The target is a colicin D immunity protein domain-containing protein from Pseudomonadota.

Target sequence: MSAIDKYILLITQFVAGDVTEVQFETSYLRMFKSESMVLSEETYDVLNELFICVDAYCSDPHLRDEEDLDDLELLESAKEALKKLV

Starting binder: SIEALAARLSKAINRRESFLEDLLEELESDEDEDEEVEELIEEVEELLDKLRGVKRKFRATGEQDIKKLAVEAKKIKKAAREVFAAVVKRRRQ

Co-folded model of the target and the binder:
Amino acid sequence: MSAIDKYILLITQFVAGDVTEVQFETSYLRMFKSESMVLSEETYDVLNELFICVDAYCSDPHLRDEEDLDDLELLESAKEALKKLV
Amino acid sequence: SIEALAARLSKAINRRESFLEDLLEELESDEDEDEEVEELIEEVEELLDKLRGVKRKFRATGEQDIKKLAVEAKKIKKAAREVFAAVVKRRRQ
Repeated sequence: MSAIDKYILLITQFVAGDVTEVQFETSYLRMFKSESMVLSEETYDVLNELFICVDAYCSDPHLRDEEDLDDLELLESAKEALKKLV
Repeated sequence: SIEALAARLSKAINRRESFLEDLLEELESDEDEDEEVEELIEEVEELLDKLRGVKRKFRATGEQDIKKLAVEAKKIKKAAREVFAAVVKRRRQ
């Protein structure tokens, strides 16, 4: 499975509701941290934009501030990324 | 509850620490020991020290103190994002 296929699969699972926000956060950060960088610049830019959103995601409303993303904002960011990747 | 809040913050802190430790390992194994690598190593080491300081303050902390520690950890997370971007730029060279 190619690197981009792994990202598309994970993002699709999240958008479809098959994984939780926290599961998506954990998996995405782990995958992007170890990215081998063989991706095109365009694909990398999309994945990096999503990484910034995932990194800013805060699941706990008591810890979240205006700069953080909530559950809905994370979902919308993932949908936007998926649109650009497929 | 305060226990749930503390547990979630602890997990977030541990994830960020592991993230920074992996970056440091990558930078220390970089064959090009140029000024940029040395500066990035120093930045990661400083961020790790700050994050570990937050971890040490974590115990026996009330809700307001936990929120203060969360703010401090978030600043470290944002700074780590910038260092990660620099590391990725080196990977793509």

All structures and binding effects here are model predictions, so experiments might show something different.

Does the binder mutation F19Q affect binding to the target? It seems to: predicted binding weakens. In the binder's first helix, F19 rests against target K33, whereas with glutamine the complex has no reliably modelled arrangement. The hydrocarbon stretch of a lysine probably suits a nonpolar ring better than a polar amide. The starting design remains the template, the best so far and the basis for the next candidate.

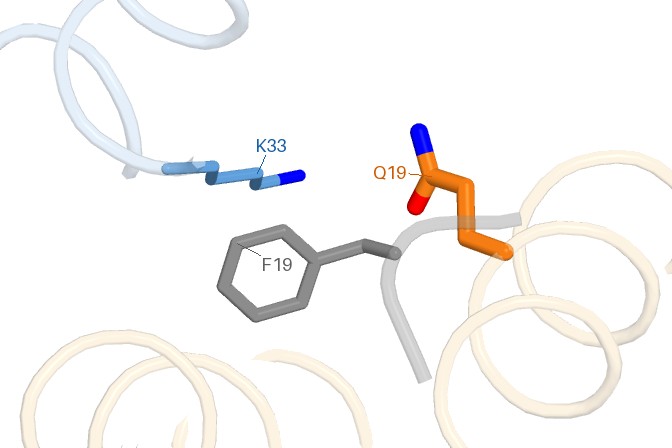
F19Q beside target K33, with the old side chain in gray, the new one in orange and target residues in blue. In every panel, a dashed line is a polar contact in that particular model; the discussion ignores those that don't recur across predictions.

Does A85V reduce how well the binder holds onto the target? No, the predicted hold becomes much firmer. A85, in the third helix, makes no consistent contact, but valine reaches target N48 and F51. Binder R81 also settles against F51, while binder R91 loses touch with target M37. A slightly larger nonpolar side chain plausibly fills space that alanine leaves empty. A85V joins the template.

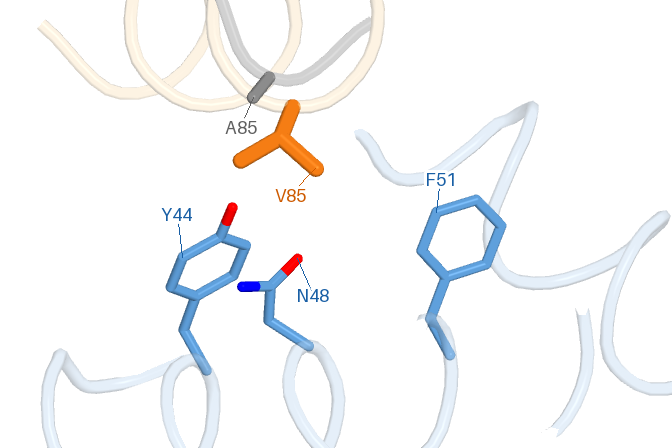
A85V with target Y44, N48 and F51.

What happens to binding in the R91L variant? It is predicted to go down. Near the end of the third helix, binder R91 hydrogen-bonds to the backbone of target K33 and E35. Leucine lies against target M37 instead, and binder R92 picks up a backbone hydrogen bond to target S36. These gains apparently cannot replace arginine's bonds, which a hydrocarbon side chain cannot form. The template keeps R91.

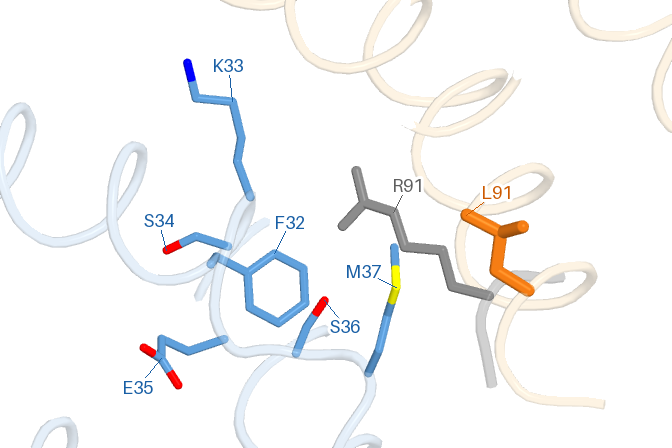
R91L beside the target stretch from F32 to M37.

In which direction does F84Q push binding? Sharply downward, in the prediction. From the third helix, binder F84 nestles against target F32, F51 and K33, and with glutamine no dependable placement of the binder emerges. The ring probably anchors this largely nonpolar patch, which a smaller, polar side chain would cover poorly. F84 stays.

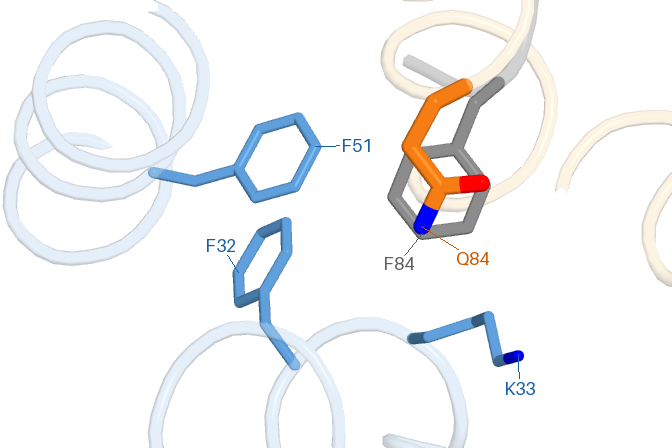
F84Q with target F32, K33 and F51.

Does R92M make a difference to binding? It seems to: modelled binding weakens. At the tip of the third helix, binder R92 lies along target M37 and Y44 and hydrogen-bonds to the backbone of L39. Methionine touches L39 and Y44 but gives up the hydrogen bond and the M37 contact. Arginine's combination of a long stem and a charged, hydrogen-bonding end seems to serve better than packing alone, and it is retained.

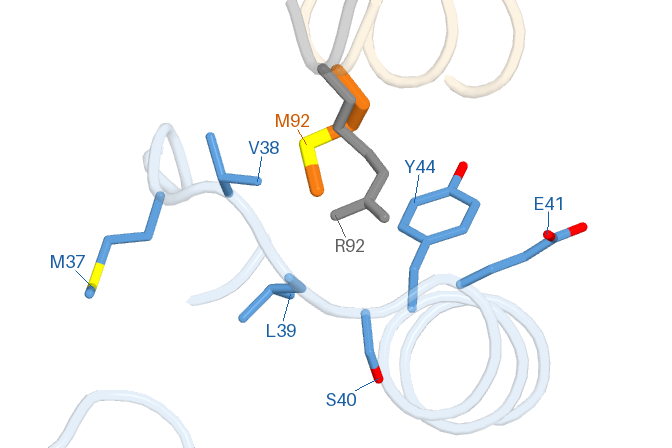
R92M among target M37, L39, E41 and Y44.

Does K78R loosen the binder's hold? No, the hold is predicted to become firmer. In the template, K78 of the third helix has no stable partner. Arginine forms salt bridges with target D65, E67 and D68 and leans on E67, although binder K74 loses its bridge to D65 and binder L5 leaves target H62. Both lysine and arginine are positive, so the gain probably comes from arginine's reach and its broad end, which can engage neighbouring carboxylates in this acidic loop. K78R is carried forward.

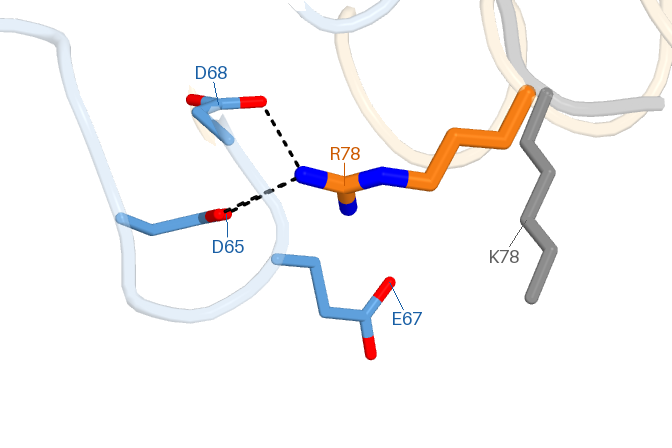
K78R with target D65, E67 and D68.

What happens to binding with R78H+F84M? It is predicted to fall steeply. The template's R78 pairs with target D65, E67 and D68, and its F84 sits against F32, K33 and F51, but this candidate cannot be placed on the target with any certainty. Histidine is shorter than arginine and mostly uncharged, and methionine lacks a flat ring. Either could matter, and the blame cannot be divided. Neither mutation is kept.

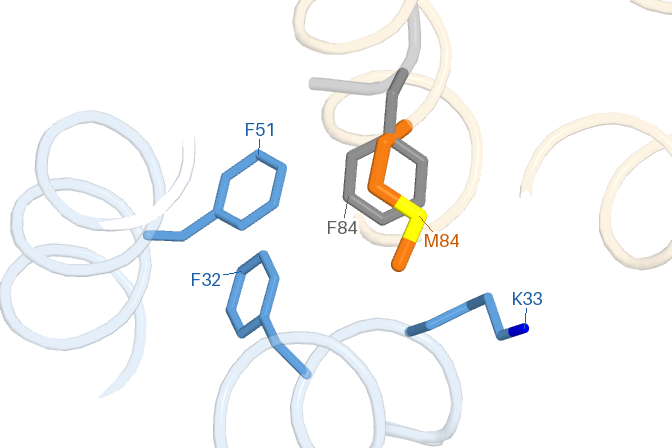
The F84M mutation of R78H+F84M, with target F32, K33 and F51.

Which way does R92Q move binding? Downward, according to the prediction. In the current template, binder R92 touches target M37 and Y44, hydrogen-bonds to the L39 backbone and also forms a salt bridge with E41. Glutamine keeps the Y44 contact and bonds to the backbone of M37 and L39, but has no charge to offer E41. Since methionine also falls short, arginine's charge and length may matter more than packing or hydrogen bonding alone. R92 stays.

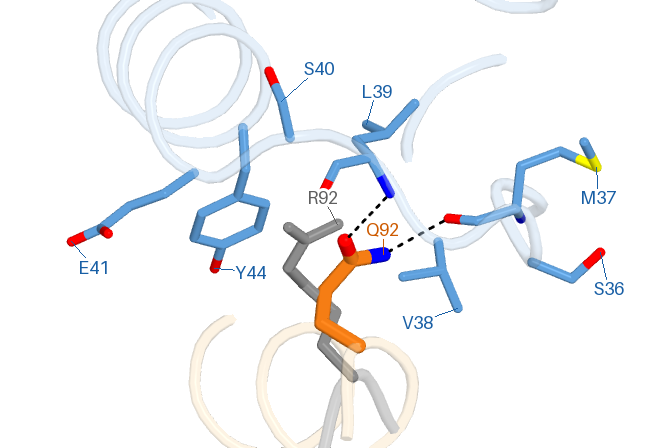
R92Q with target M37, L39, E41 and Y44.

Does F19Y affect how the binder binds? It seems to: predicted binding weakens greatly. Tyrosine rests on target K33 just as phenylalanine does, but binder D22 loses its salt bridge to K33, and binder R16 ends up near that lysine, positive beside positive. The added hydroxyl may upset the arrangement around K33. As with glutamine, a more polar side chain fares worse here, and the template is unchanged.

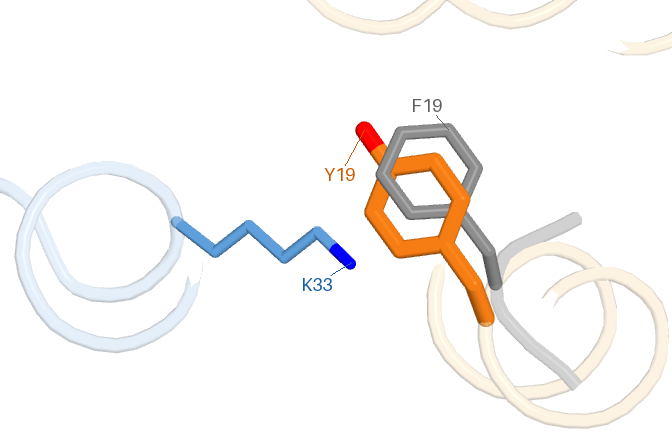
F19Y next to target K33.

Does R81Y reduce the binder's hold on the target? Yes, the predicted hold is greatly reduced. Binder R81, in the third helix, lies across target F51, I52 and D55 and forms a salt bridge with D55. With tyrosine, the binder's position is left uncertain. A rigid, neutral ring probably cannot imitate a flexible stem that covers nonpolar residues while delivering a charge to the aspartate. R81 is retained.

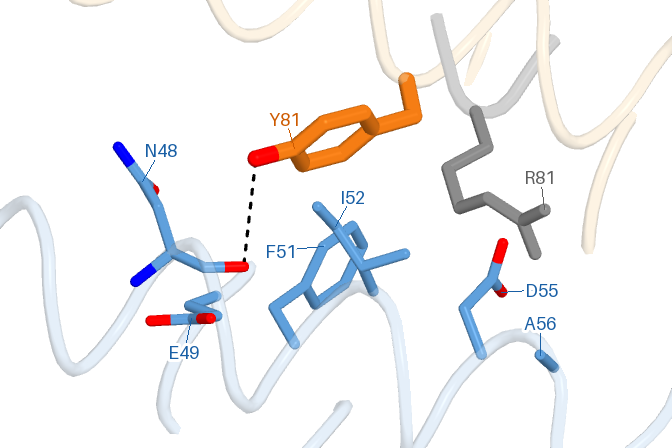
R81Y with target N48, F51, I52 and D55.

What becomes of binding in the R16Q+V85M variant? It is expected to go down. In the first helix, binder R16 forms a salt bridge with target D55, whereas glutamine finds no lasting contact. At binder position 85, methionine touches target I52 in place of valine's F51. The bridge from binder D22 to target K33 also disappears. Lost charge pairing and shifted packing are both plausible causes, and this candidate does not separate them. Both mutations are dropped.

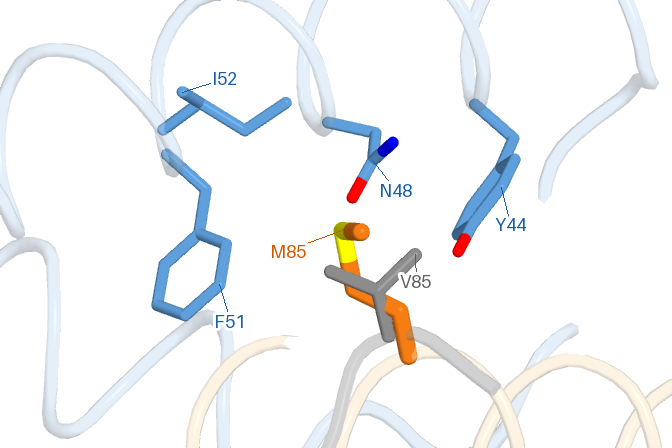
The V85M mutation of R16Q+V85M, with target Y44, N48, F51 and I52.

In which direction does R91I push binding? Far downward, as modelled. Like leucine, isoleucine trades binder R91's hydrogen bonds to the backbone of target K33 and E35 for contact with M37. New links from binder K74 to target D65 and from binder R92 to the target S36 backbone do not make up for it. Both mutations suggest that this site needs a hydrogen-bond donor, though the contacts do not explain why isoleucine costs more. The template keeps R91.

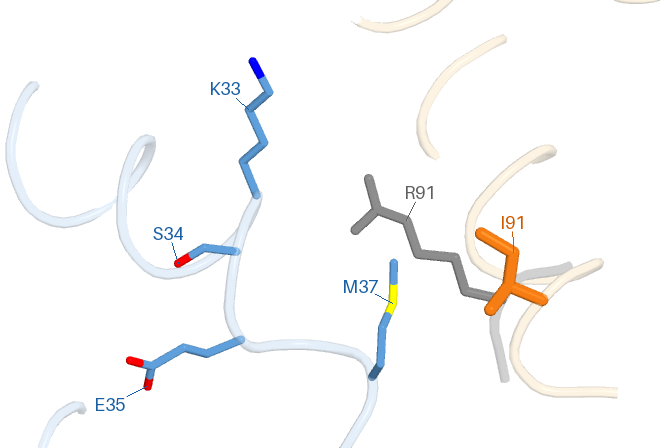
R91I with target K33, S34, E35 and M37.

Does A70N have any effect on binding? It seems to: predicted binding improves. A70, in the binder's third helix, only grazes target L63, while asparagine presses against it and hydrogen-bonds to its backbone. Elsewhere, binder L5 meets target H62, binder L9 meets L63 and binder R81 meets A56, although binder F19 loses contact with K33. A short amide appears well suited to securing this loop's exposed backbone. A70N enters the template.

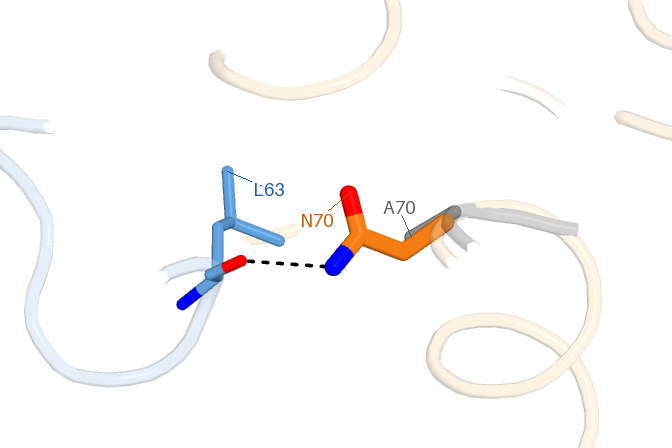
A70N beside target L63.

Does L5T+K89R weaken the hold on the target? No, the computed hold becomes firmer. In the first helix, binder L5 touches target H62 and L63, and threonine keeps only L63. At position 89 in the third helix, lysine and arginine alike just brush target Y44. Binder R81 also loses its contact with target A56. These contacts do not explain the gain, and neither mutation can be credited alone. Both are carried forward.

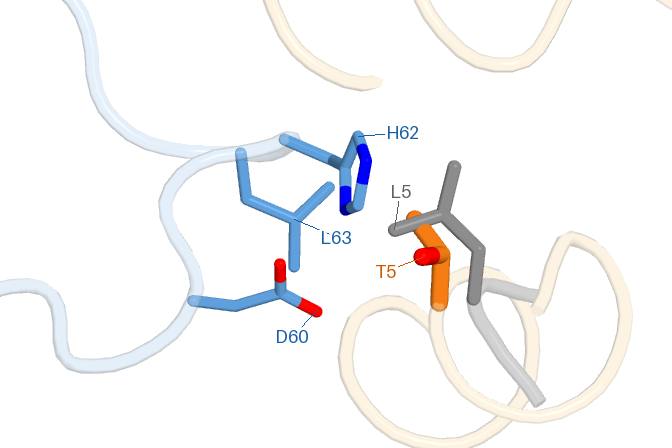
The L5T mutation of L5T+K89R, with target D60, H62 and L63.

What happens to binding in the R81N variant? It is predicted to drop a long way. Asparagine still touches target F51 and D55, but it misses I52 and turns arginine's salt bridge with D55 into a neutral hydrogen bond. Target D65 switches partners from binder R78 to K74, and binder L9 leaves target L63. Together with the tyrosine candidate, this suggests that the position needs both reach and positive charge. R81 stays.

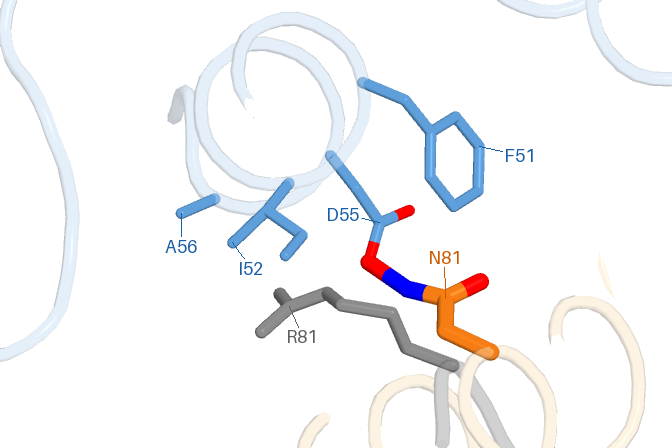
R81N with target F51, I52, D55 and A56.

Which way does F19Y push binding on the present template? Strongly downward again, in the prediction. Both rings lie against target K33, and tyrosine once more comes with binder R16 close to that like-charged lysine. This time binder K74 loses its packing against target D68, and binder K77 its packing against D55. The recurring approach of positive charges may contribute to the loss. F19 is kept.

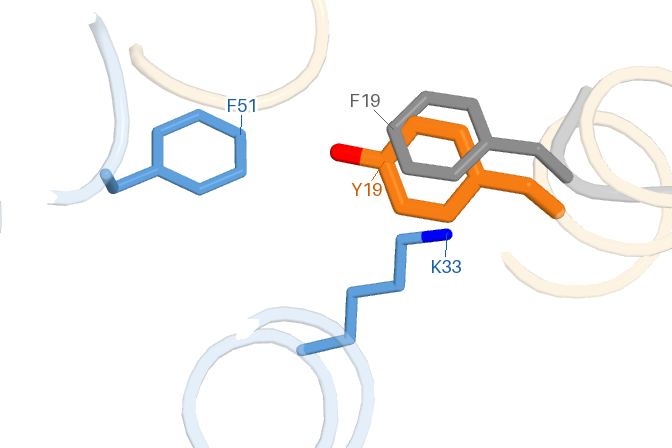
F19Y with target K33 and F51.

The best design overall is the template carrying L5T+A70N+K78R+A85V+K89R. It is predicted to bind far better than the starting design, with a confidently modelled interface.

Final binder: SIEATAARLSKAINRRESFLEDLLEELESDEDEDEEVEELIEEVEELLDKLRGVKRKFRATGEQDIKKLNVEAKKIKRAAREVFVAVVRRRRQ

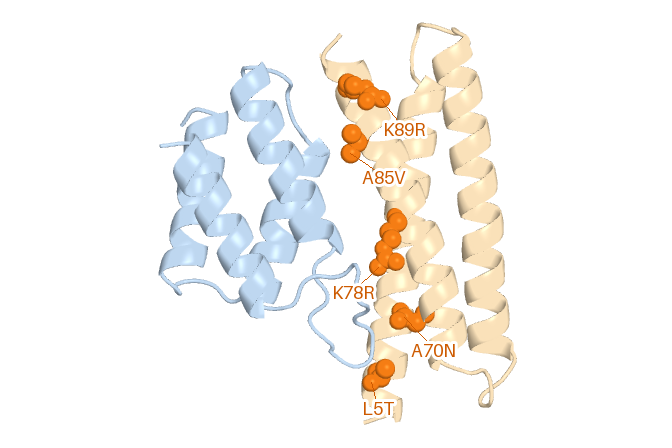
The whole final complex, with the target in pale blue, the binder in pale orange and the side chains that differ from the start as orange spheres.

What does this target want from a binder? The predictions favor nonpolar packing around target F51, led by the binder's third helix. Binder F84 covers target F32, K33 and F51, and V88 meets Y44. Valine at binder position 85 gives a large predicted gain over alanine, although its own contacts do not persist in the final model. From the first helix, F19 lies against target K33, with D22 supplying the opposite charge.

Around that patch, the predictions favor long, positive binder side chains: R81 at target D55, supported by R16 and K77; R78 and K74 at the acidic loop from D65 to D68; and R8 at D60. They also favor hydrogen-bond donors facing the target's backbone, with binder N70 at L63, R91 at K33 and E35, and R92 at L39.

The changes to avoid, judging by these predictions, are polar replacements for binder F19 or F84, even tyrosine at 19, and neutral replacements for R81, R91 or R92, even when they keep some packing or hydrogen bonding.